Substitutions in a minibinder against a Bacillus cereus DJ-1/PfpI domain protein

The target is a DJ-1/PfpI domain-containing protein from Bacillus cereus, and the sequence used may represent a single domain of it.

Target sequence: MSKIVVIITNMFEDSEYSKPVNAFKKAGHKIIRVGLKEGEVVKGKKKGTPVKIDKAVTDVSVEDFDALLIPGGYSPDKLRANEDAVKFTKEFAESGKPIFSICHGPQLLITADVLKGRKITGWKSIIQI

The site centers on the target strand I99 to C103. It is flanked by a helical surface bearing E16, K19, P20, A23 and F24, and by a region that includes L115, W123 and I126.

Starting binder, 63 residues: MIVLIFMFDGKTYAVYVKDGQIYVRPKDGLPEGDDPSLEEFEELAKNPPDLIAPLLEVLKELQ

Folding the sequences together gives this model.
């Protein structure tokens, strides 16, 4: 059993929260929802899926968790404007603990360009889905 | 196109699904030796650790 922190705020992509969270819970992992204000209910962008924030990002430490999940949508863009969310995410990356980031298309393409113009072009099918 | 970026065991994987296939790309800018090979991802996917197995199931559902 691992503790998985989900960093999330309003306008997340509903399925990019619900599906991985349900899969982790089914596997016996614990989900902790971290956002900007403890107790706030944030809503998904498409279906308005309600998610209650368990802890504010200012009240947690990387040492409290085993892995980080970042659902996509507009939530990551809103979180990028918050210095504490950015600091926590950077510290998580520096710890070497697992991070799972789910993105819809164009945002990741922009990120790939920031990585010295590298394009998402090479590929190999490893597992047919 | 849905992309999963994950860091695991000191490596960064960028995995995306297109037309029912999984593509793997090492993340540029990582320290030398941190880029996973396609063979390393294949081995990970064969016997996935407890944290990875649920994510592989999610990739099947998000396509």
């Amino acid at each position: 059993m691992s503790k998985i922190v989900v960093i999330i705020t309003n306008m997340f992509e509903d399925s990019e929260y619900s599906k991985p969270v349900n899969a982790f819970k089914k596997a016996g992992h614990k989900i902790i929802r971290v956002g900007l204000k403890e107790g706030e209910v944030v809503k998904g962008k498409k279906k308005g899926t309600p998610v209650k924030i368990d802890k504010a990002v200012t009240d947690v430490s990387v040492e409290d968790f085993d892995a980080l999940l970042i659902p996509g949508g507009y939530s990551p863009d809103k979180l990028r404007a918050n210095e504490d969310a950015v600091k926590f995410t950077k510290e998580f990356a520096e710890s070497g603990k697992p991070i799972f980031s789910i993105c819809h298309g164009p945002q990741l393409l922009i990120t790939a360009d920031v990585l010295k113009g590298r394009k998402i072009t090479g590929w190999k099918s490893i597992i047919q889905i | 196109m849905i992309v999963l970026i994950f860091m695991f065991d000191g490596k960064t994987y960028a995995v995306y699904v297109k037309d029912g296939q999984i593509y793997v790309r090492p993340k540029d800018g990582l320290p030398e030796g941190d880029d996973p090979s396609l063979e390393e991802f294949e081995e990970l996917a064969k016997n996935p650790p407890d944290l990875i197995a649920p994510l592989l199931e999610v990739l099947k559902e998000l396509q």

The binder's first strand pairs with the target strand through the backbones of V3, I5 and M7, while its second helix lies along the target's helical surface. All structures and effects on binding come from a computational model, and none is measured. Each mutant is made from the running best and compared with it. Below, residues belong to the binder unless attributed to the target.

The first mutant, D35F, is favored by the calculation and becomes the running best. Neither the aspartate nor the phenylalanine at this loop position holds a steady contact with the target, so any effect is presumably indirect. The binder shifts, bringing F6 against target P98 and M7 against target L109 and L115, while G20 gives up its backbone hydrogen bond to target I129.

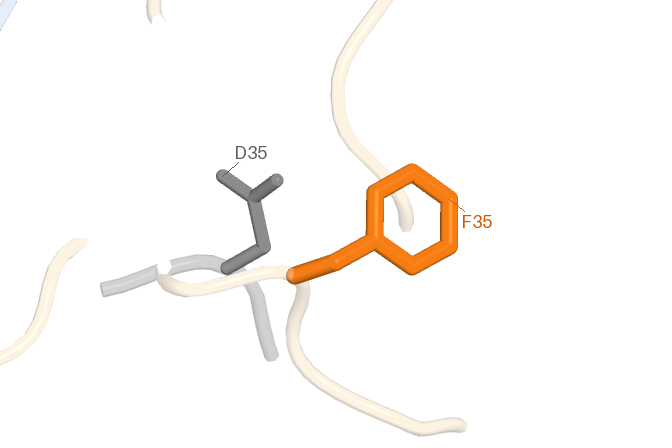
D35F, with the old binder overlaid on the new pose and no target residue near enough to draw; in the close-ups, old side chains are gray, new ones orange and target residues blue. Dashes in these pictures mark polar contacts in a single prediction; only those that persist from model to model count as bonds in the text.

I52Y+L62F is predicted to be very harmful. Both positions lie in the second helix, where I52 rests on target F100 and L62 on target S15 and K19. The model cannot place the mutant reliably, so there are no new contacts to interpret. The aromatic rings may be too bulky, but either substitution could be responsible.

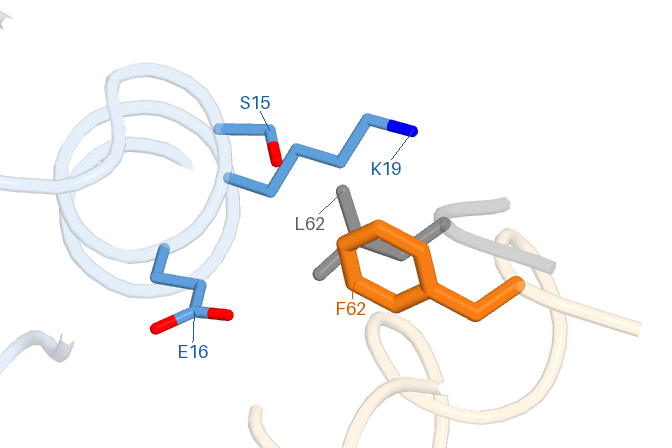
L62F with target S15, E16 and K19.

The calculation disfavors R25L. The loop arginine has no lasting target contact in this pose, and the leucine only grazes target W123. The binder moves, and although L4 reaches target I102, it leaves target F100, and F6 and M7 lose target P98 and L109. These losses along the first strand may matter more than the local change.

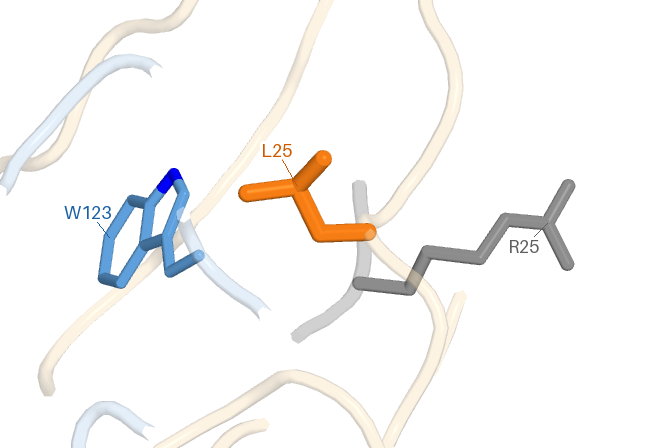
R25L with target W123, the old binder overlaid on the new pose.

T12E+P31W is predicted to be harmful. In the second strand, T12 only brushes target L115, whereas the glutamate forms a salt bridge with target R118. The loop tryptophan meets target G122, where the proline had no stable partner. Elsewhere, the salt bridge between E61 and target K19 disappears, which may offset these additions.

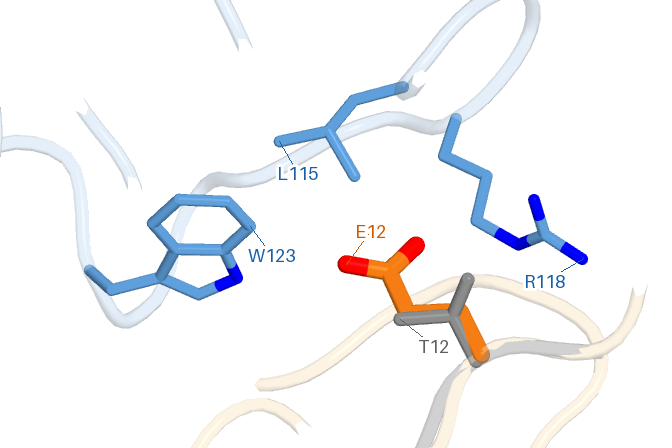
T12E with target L115, R118 and W123.

I2H+P48Y is predicted to be helpful, and both substitutions pass into the running best. Near the N-terminus, I2 makes only glancing contact with target E16 and I102. The histidine hydrogen bonds to target E16 and fits against target I102 and H104, as suits a ring that is both polar and flat. Loop position 48 stays clear of the target with either side chain, and a shift in pose brings V58 onto target I102. The histidine is the likelier contributor, although it is not tested alone.

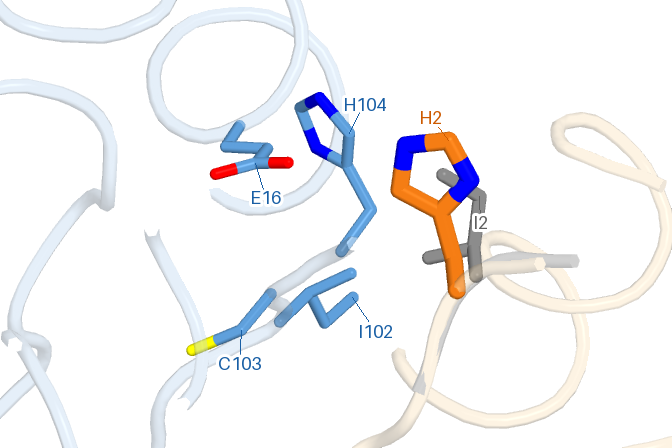
I2H with target E16, I102, C103 and H104.

R25Y leaves the prediction essentially unchanged, and arginine stays. In the current pose, R25 hydrogen bonds to the backbone of target S125 and lies against target S125 and I126. Tyrosine retains only the contact with target I126, which suggests that the hydrogen bond is dispensable.

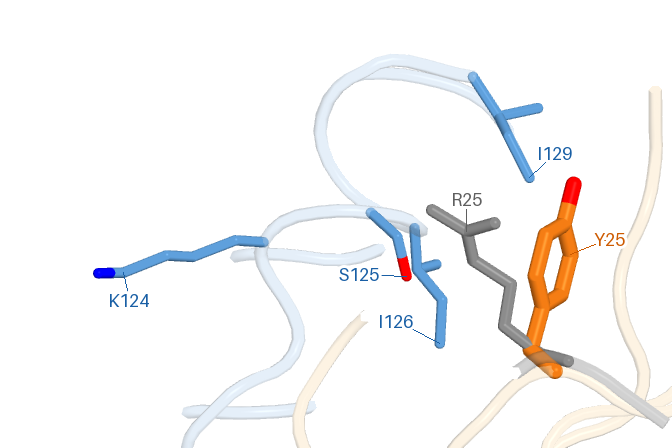
R25Y with target K124, S125, I126 and I129.

L4R+A14S is strongly disfavored by the calculation. L4, in the first strand, covers target F100, whereas the arginine lies against target I102. In the second strand, the serine gains a contact with target W123 that alanine lacked. The pose changes, and H2 loses its hold on target E16 and I102. A charge placed among hydrophobic side chains is a plausible cause, but the serine cannot be excluded.

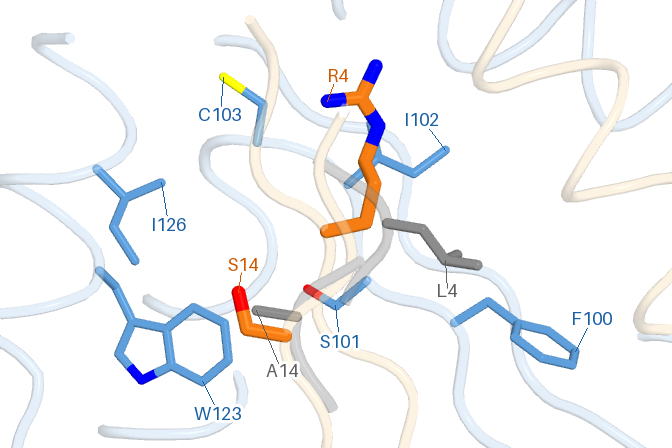
L4R+A14S with target F100, S101, I102, C103, W123 and I126.

I5L+L51F is predicted to be harmless but brings no gain, so it is not retained. L5 preserves the backbone hydrogen bond to target S101 and the contact with target L108, and adds target C103 and L115. In the second helix, L51 touches target F24, H29 and F100, and the phenylalanine extends this to target S2, I4, A67 and P98. As the binder shifts, however, F6 and F8 leave target P98 and G96, perhaps cancelling the benefit of the broader packing.

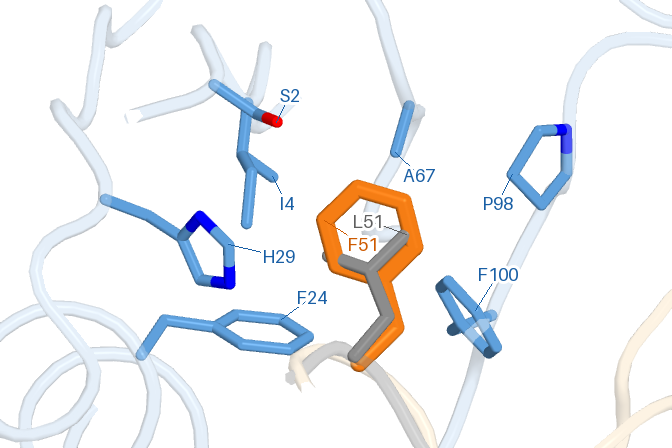
L51F with target S2, I4, F24, H29, A67, P98 and F100.

For R25L+P31E, the calculation shows no clear preference, and the running best stands. Like tyrosine, leucine at position 25 keeps target I126 and gives up the hydrogen bond to target S125. P31 by now rests against target K116, I120 and W123, and the glutamate maintains none of these contacts. L55 gains target I102, which may compensate.

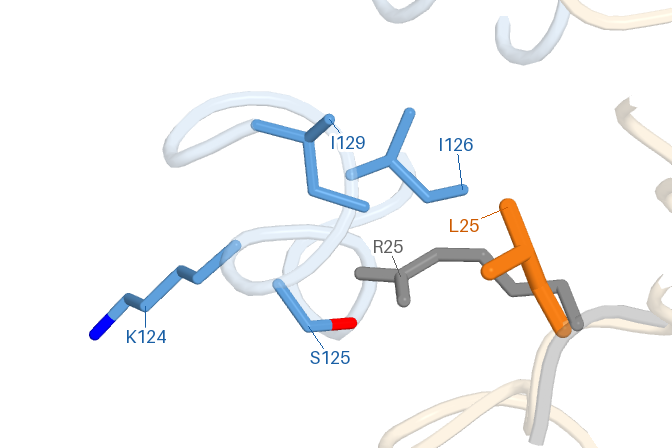
R25L with target K124, S125, I126 and I129.

The calculation disfavors V58T. This residue of the second helix faces target K19, P20 and I102 before and after the change. Threonine resembles valine in shape but replaces a methyl group with a hydroxyl, which probably suits this largely nonpolar patch less well. The binder also shifts, separating E61 from target K19 and L30 from target W123.

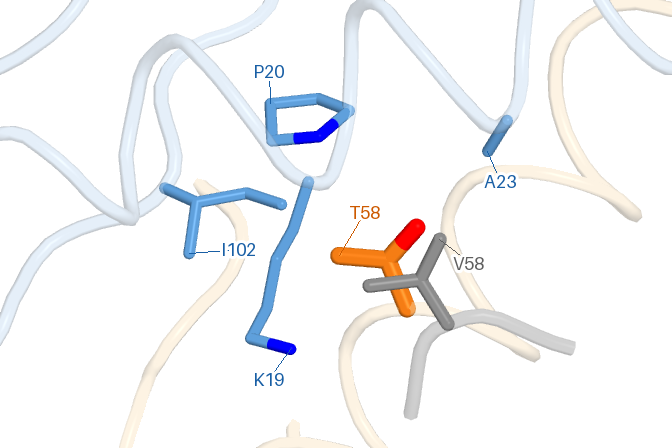
V58T with target K19, P20, A23 and I102.

P26R+V58Q is predicted to be harmful. Loop position 26 has no settled target contact as either residue. The glutamine keeps target K19 but exchanges target P20 and I102 for A23, and both the H2 hydrogen bond and the E61 salt bridge are lost in the altered pose. The result is consistent with a nonpolar preference at position 58, though P26R may contribute.

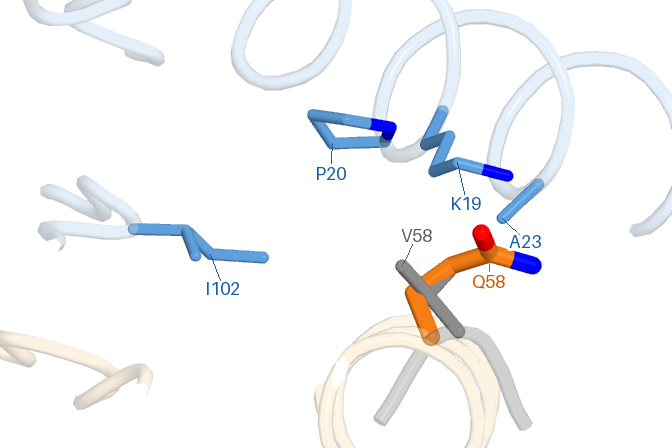
V58Q with target K19, P20, A23 and I102.

A14L is predicted to be neutral and is not carried forward. Neither side chain at this strand position engages the target steadily. The binder moves, and I5, M7 and L30 lose target L108, I99 and W123, respectively, with no evident cost.

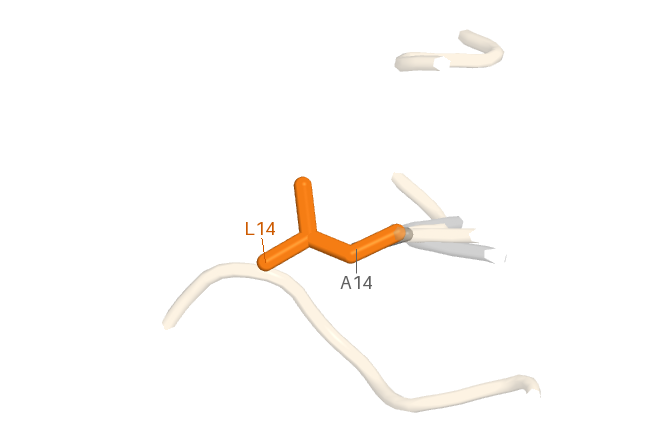
A14L, with the old binder overlaid on the new pose and no target residue near enough to draw.

M1D makes little difference to the calculation, so methionine remains. Both N-terminal residues merely skim target C103, H104 and G105, and the aspartate also brushes target I129. Such loose contact probably explains why a charge is tolerated here.

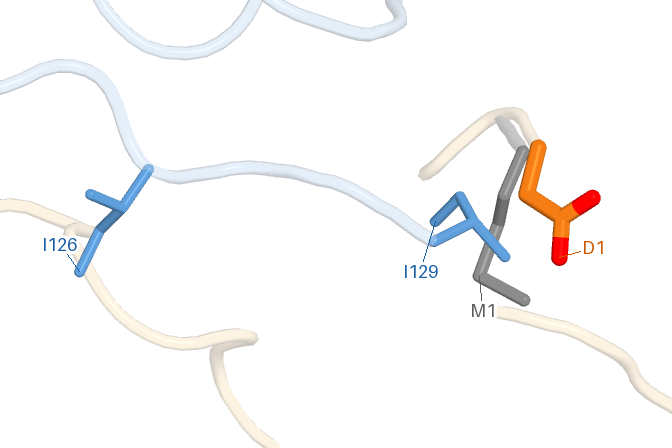
M1D with target I126 and I129.

P31V+E61Y is disfavored by the calculation. The valine trades the proline's packing against target K116, I120 and W123 for marginal contact with target K119, W123 and I126. In the second helix, the uncharged tyrosine cannot reproduce the salt bridge to target K19 and hardly reaches it. The pose shifts, and H2 comes away from target I102 and H104. Since position 31 lost its packing in an earlier mutant without a net penalty, the salt bridge is the more suspect loss.

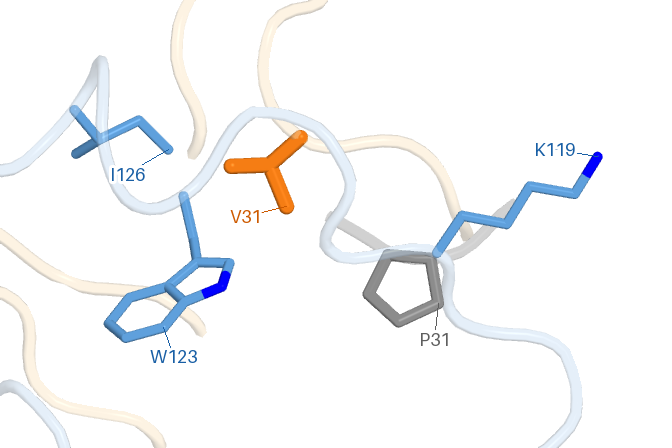
P31V with target K119, W123 and I126, the old binder overlaid on the new pose.

The calculation favors F6L+R25L, which becomes the running best. In the first strand, L6 contacts target P98 and F100, just as the phenylalanine did. L25 loses the hydrogen bond to target S125 but sits against target W123 and I126. R25L was disfavored alone in an earlier background and neutral alongside P31E, so a better fit of the smaller side chain at position 6 is a reasonable inference, though the pair is not separated here.

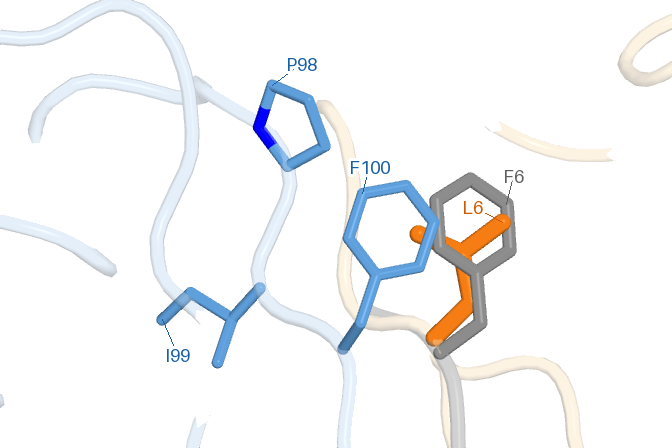
F6L with target P98, I99 and F100.

L51D is predicted to be harmless, with no advantage, and leucine is kept. The aspartate replaces packing against target H29 with a hydrogen bond to it and still touches target F100. I52 loses target F100, while V3, I5 and M7 gain target L108, L115 and I99. Position 51 appears to accept a charge, perhaps because a polar partner is close by.

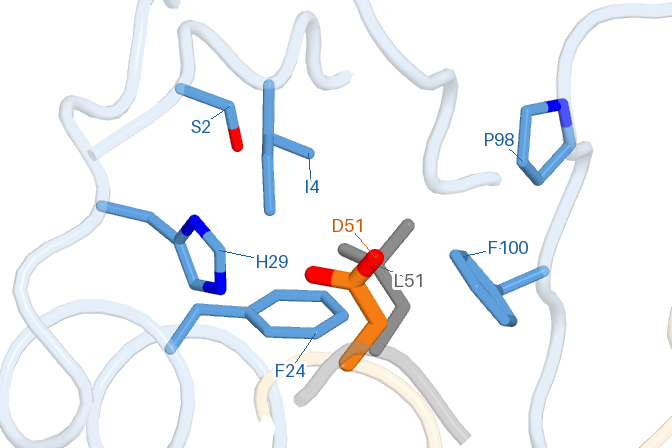
L51D with target S2, I4, F24, H29, P98 and F100.

L6I is predicted to be helpful and enters the running best. Isoleucine stays on target F100 but no longer meets target P98. L4 also leaves target F100, and D9 loses a backbone hydrogen bond to target G96, so the contacts do not explain the gain. One possibility is that the beta-branched side chain stabilizes the strand conformation needed for pairing.

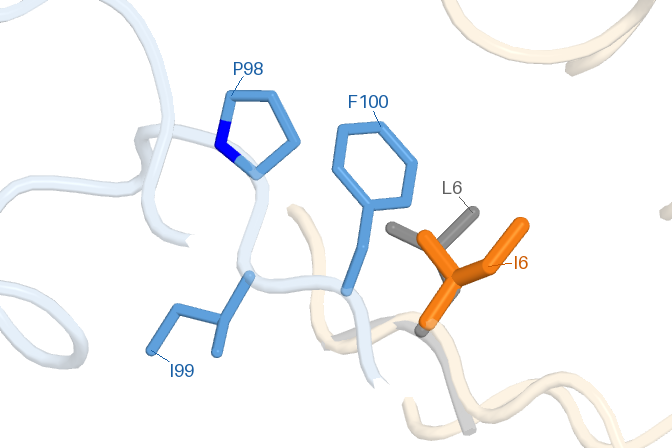
L6I with target P98, I99 and F100.

I6F+M7L is strongly disfavored by the calculation. The restored phenylalanine still contacts target F100. L7 keeps the backbone hydrogen bond to target I99 but lacks the methionine's contact with target L115, and I5 loses target W123. Reversing the favored changes at position 6 probably costs something, and the shorter reach of leucine may add to it.

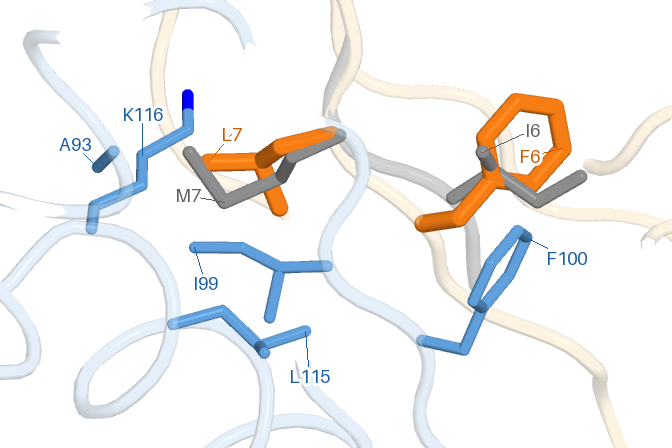
I6F+M7L with target A93, I99, F100, L115 and K116.

I6F+P54I is predicted to be very harmful. Position 6 again remains on target F100. In the second helix, P54 touches target A23, and the isoleucine spreads onto target F24 and A27 as well. The binder shifts, losing the hydrogen bond between D50 and target H29 and the contact of L51 with target I4. The larger residue may displace the helix, but its effect cannot be separated from that of I6F.

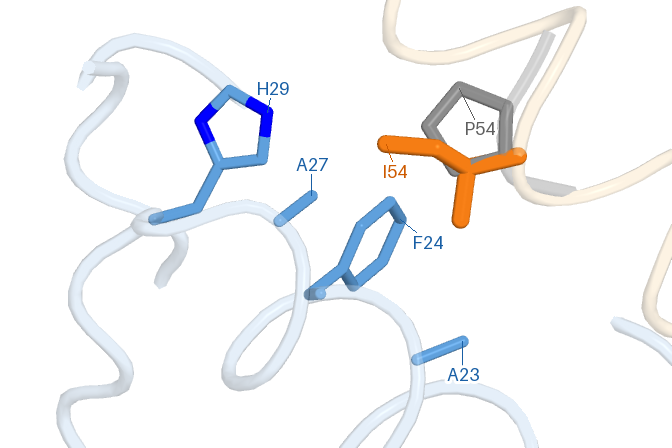
P54I with target A23, F24, A27 and H29.

The best design overall is the L6I mutant, which differs from the start by I2H+F6I+R25L+D35F+P48Y. Its interface is modelled with confidence, and it is predicted to bind far better than the starting binder.

Final binder: MHVLIIMFDGKTYAVYVKDGQIYVLPKDGLPEGDFPSLEEFEELAKNYPDLIAPLLEVLKELQ

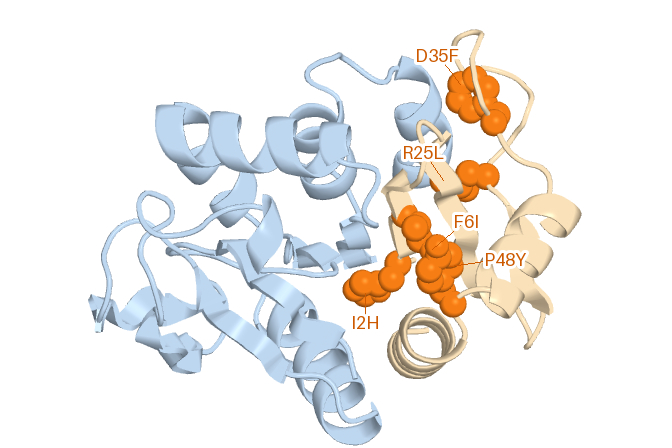
The final complex, with the target in pale blue, the binder in pale orange and the side chains that differ from the start as orange spheres.

For this target, the predictions favor a binder strand that pairs through positions 3, 5 and 7 with target C103, S101 and I99 and carries hydrophobic side chains. Isoleucine is preferred at position 6, against target F100, and the long methionine at position 7 reaches target L115. The favored helix presents L51, I52, L55 and V58 to the nonpolar surface around target P20, F24, F100 and I102, with a compact proline beside target A23. Polar interactions lie at the margins, where H2 meets target E16, D50 meets target H29 and E61 meets target K19. Positions 1, 14 and 51 tolerate the replacements tried in neutral mutants, while the effect of position 25 appears to depend on its context.

The predictions argue against a polar residue at position 58 and, less directly, against losing the salt bridge to target K19. Arginine at position 4, aromatic residues at positions 52 and 62, and a return to phenylalanine at position 6 also warrant caution, although each is tested only in a pair. Added contacts alone do not reliably improve predicted binding, particularly when existing ones are displaced.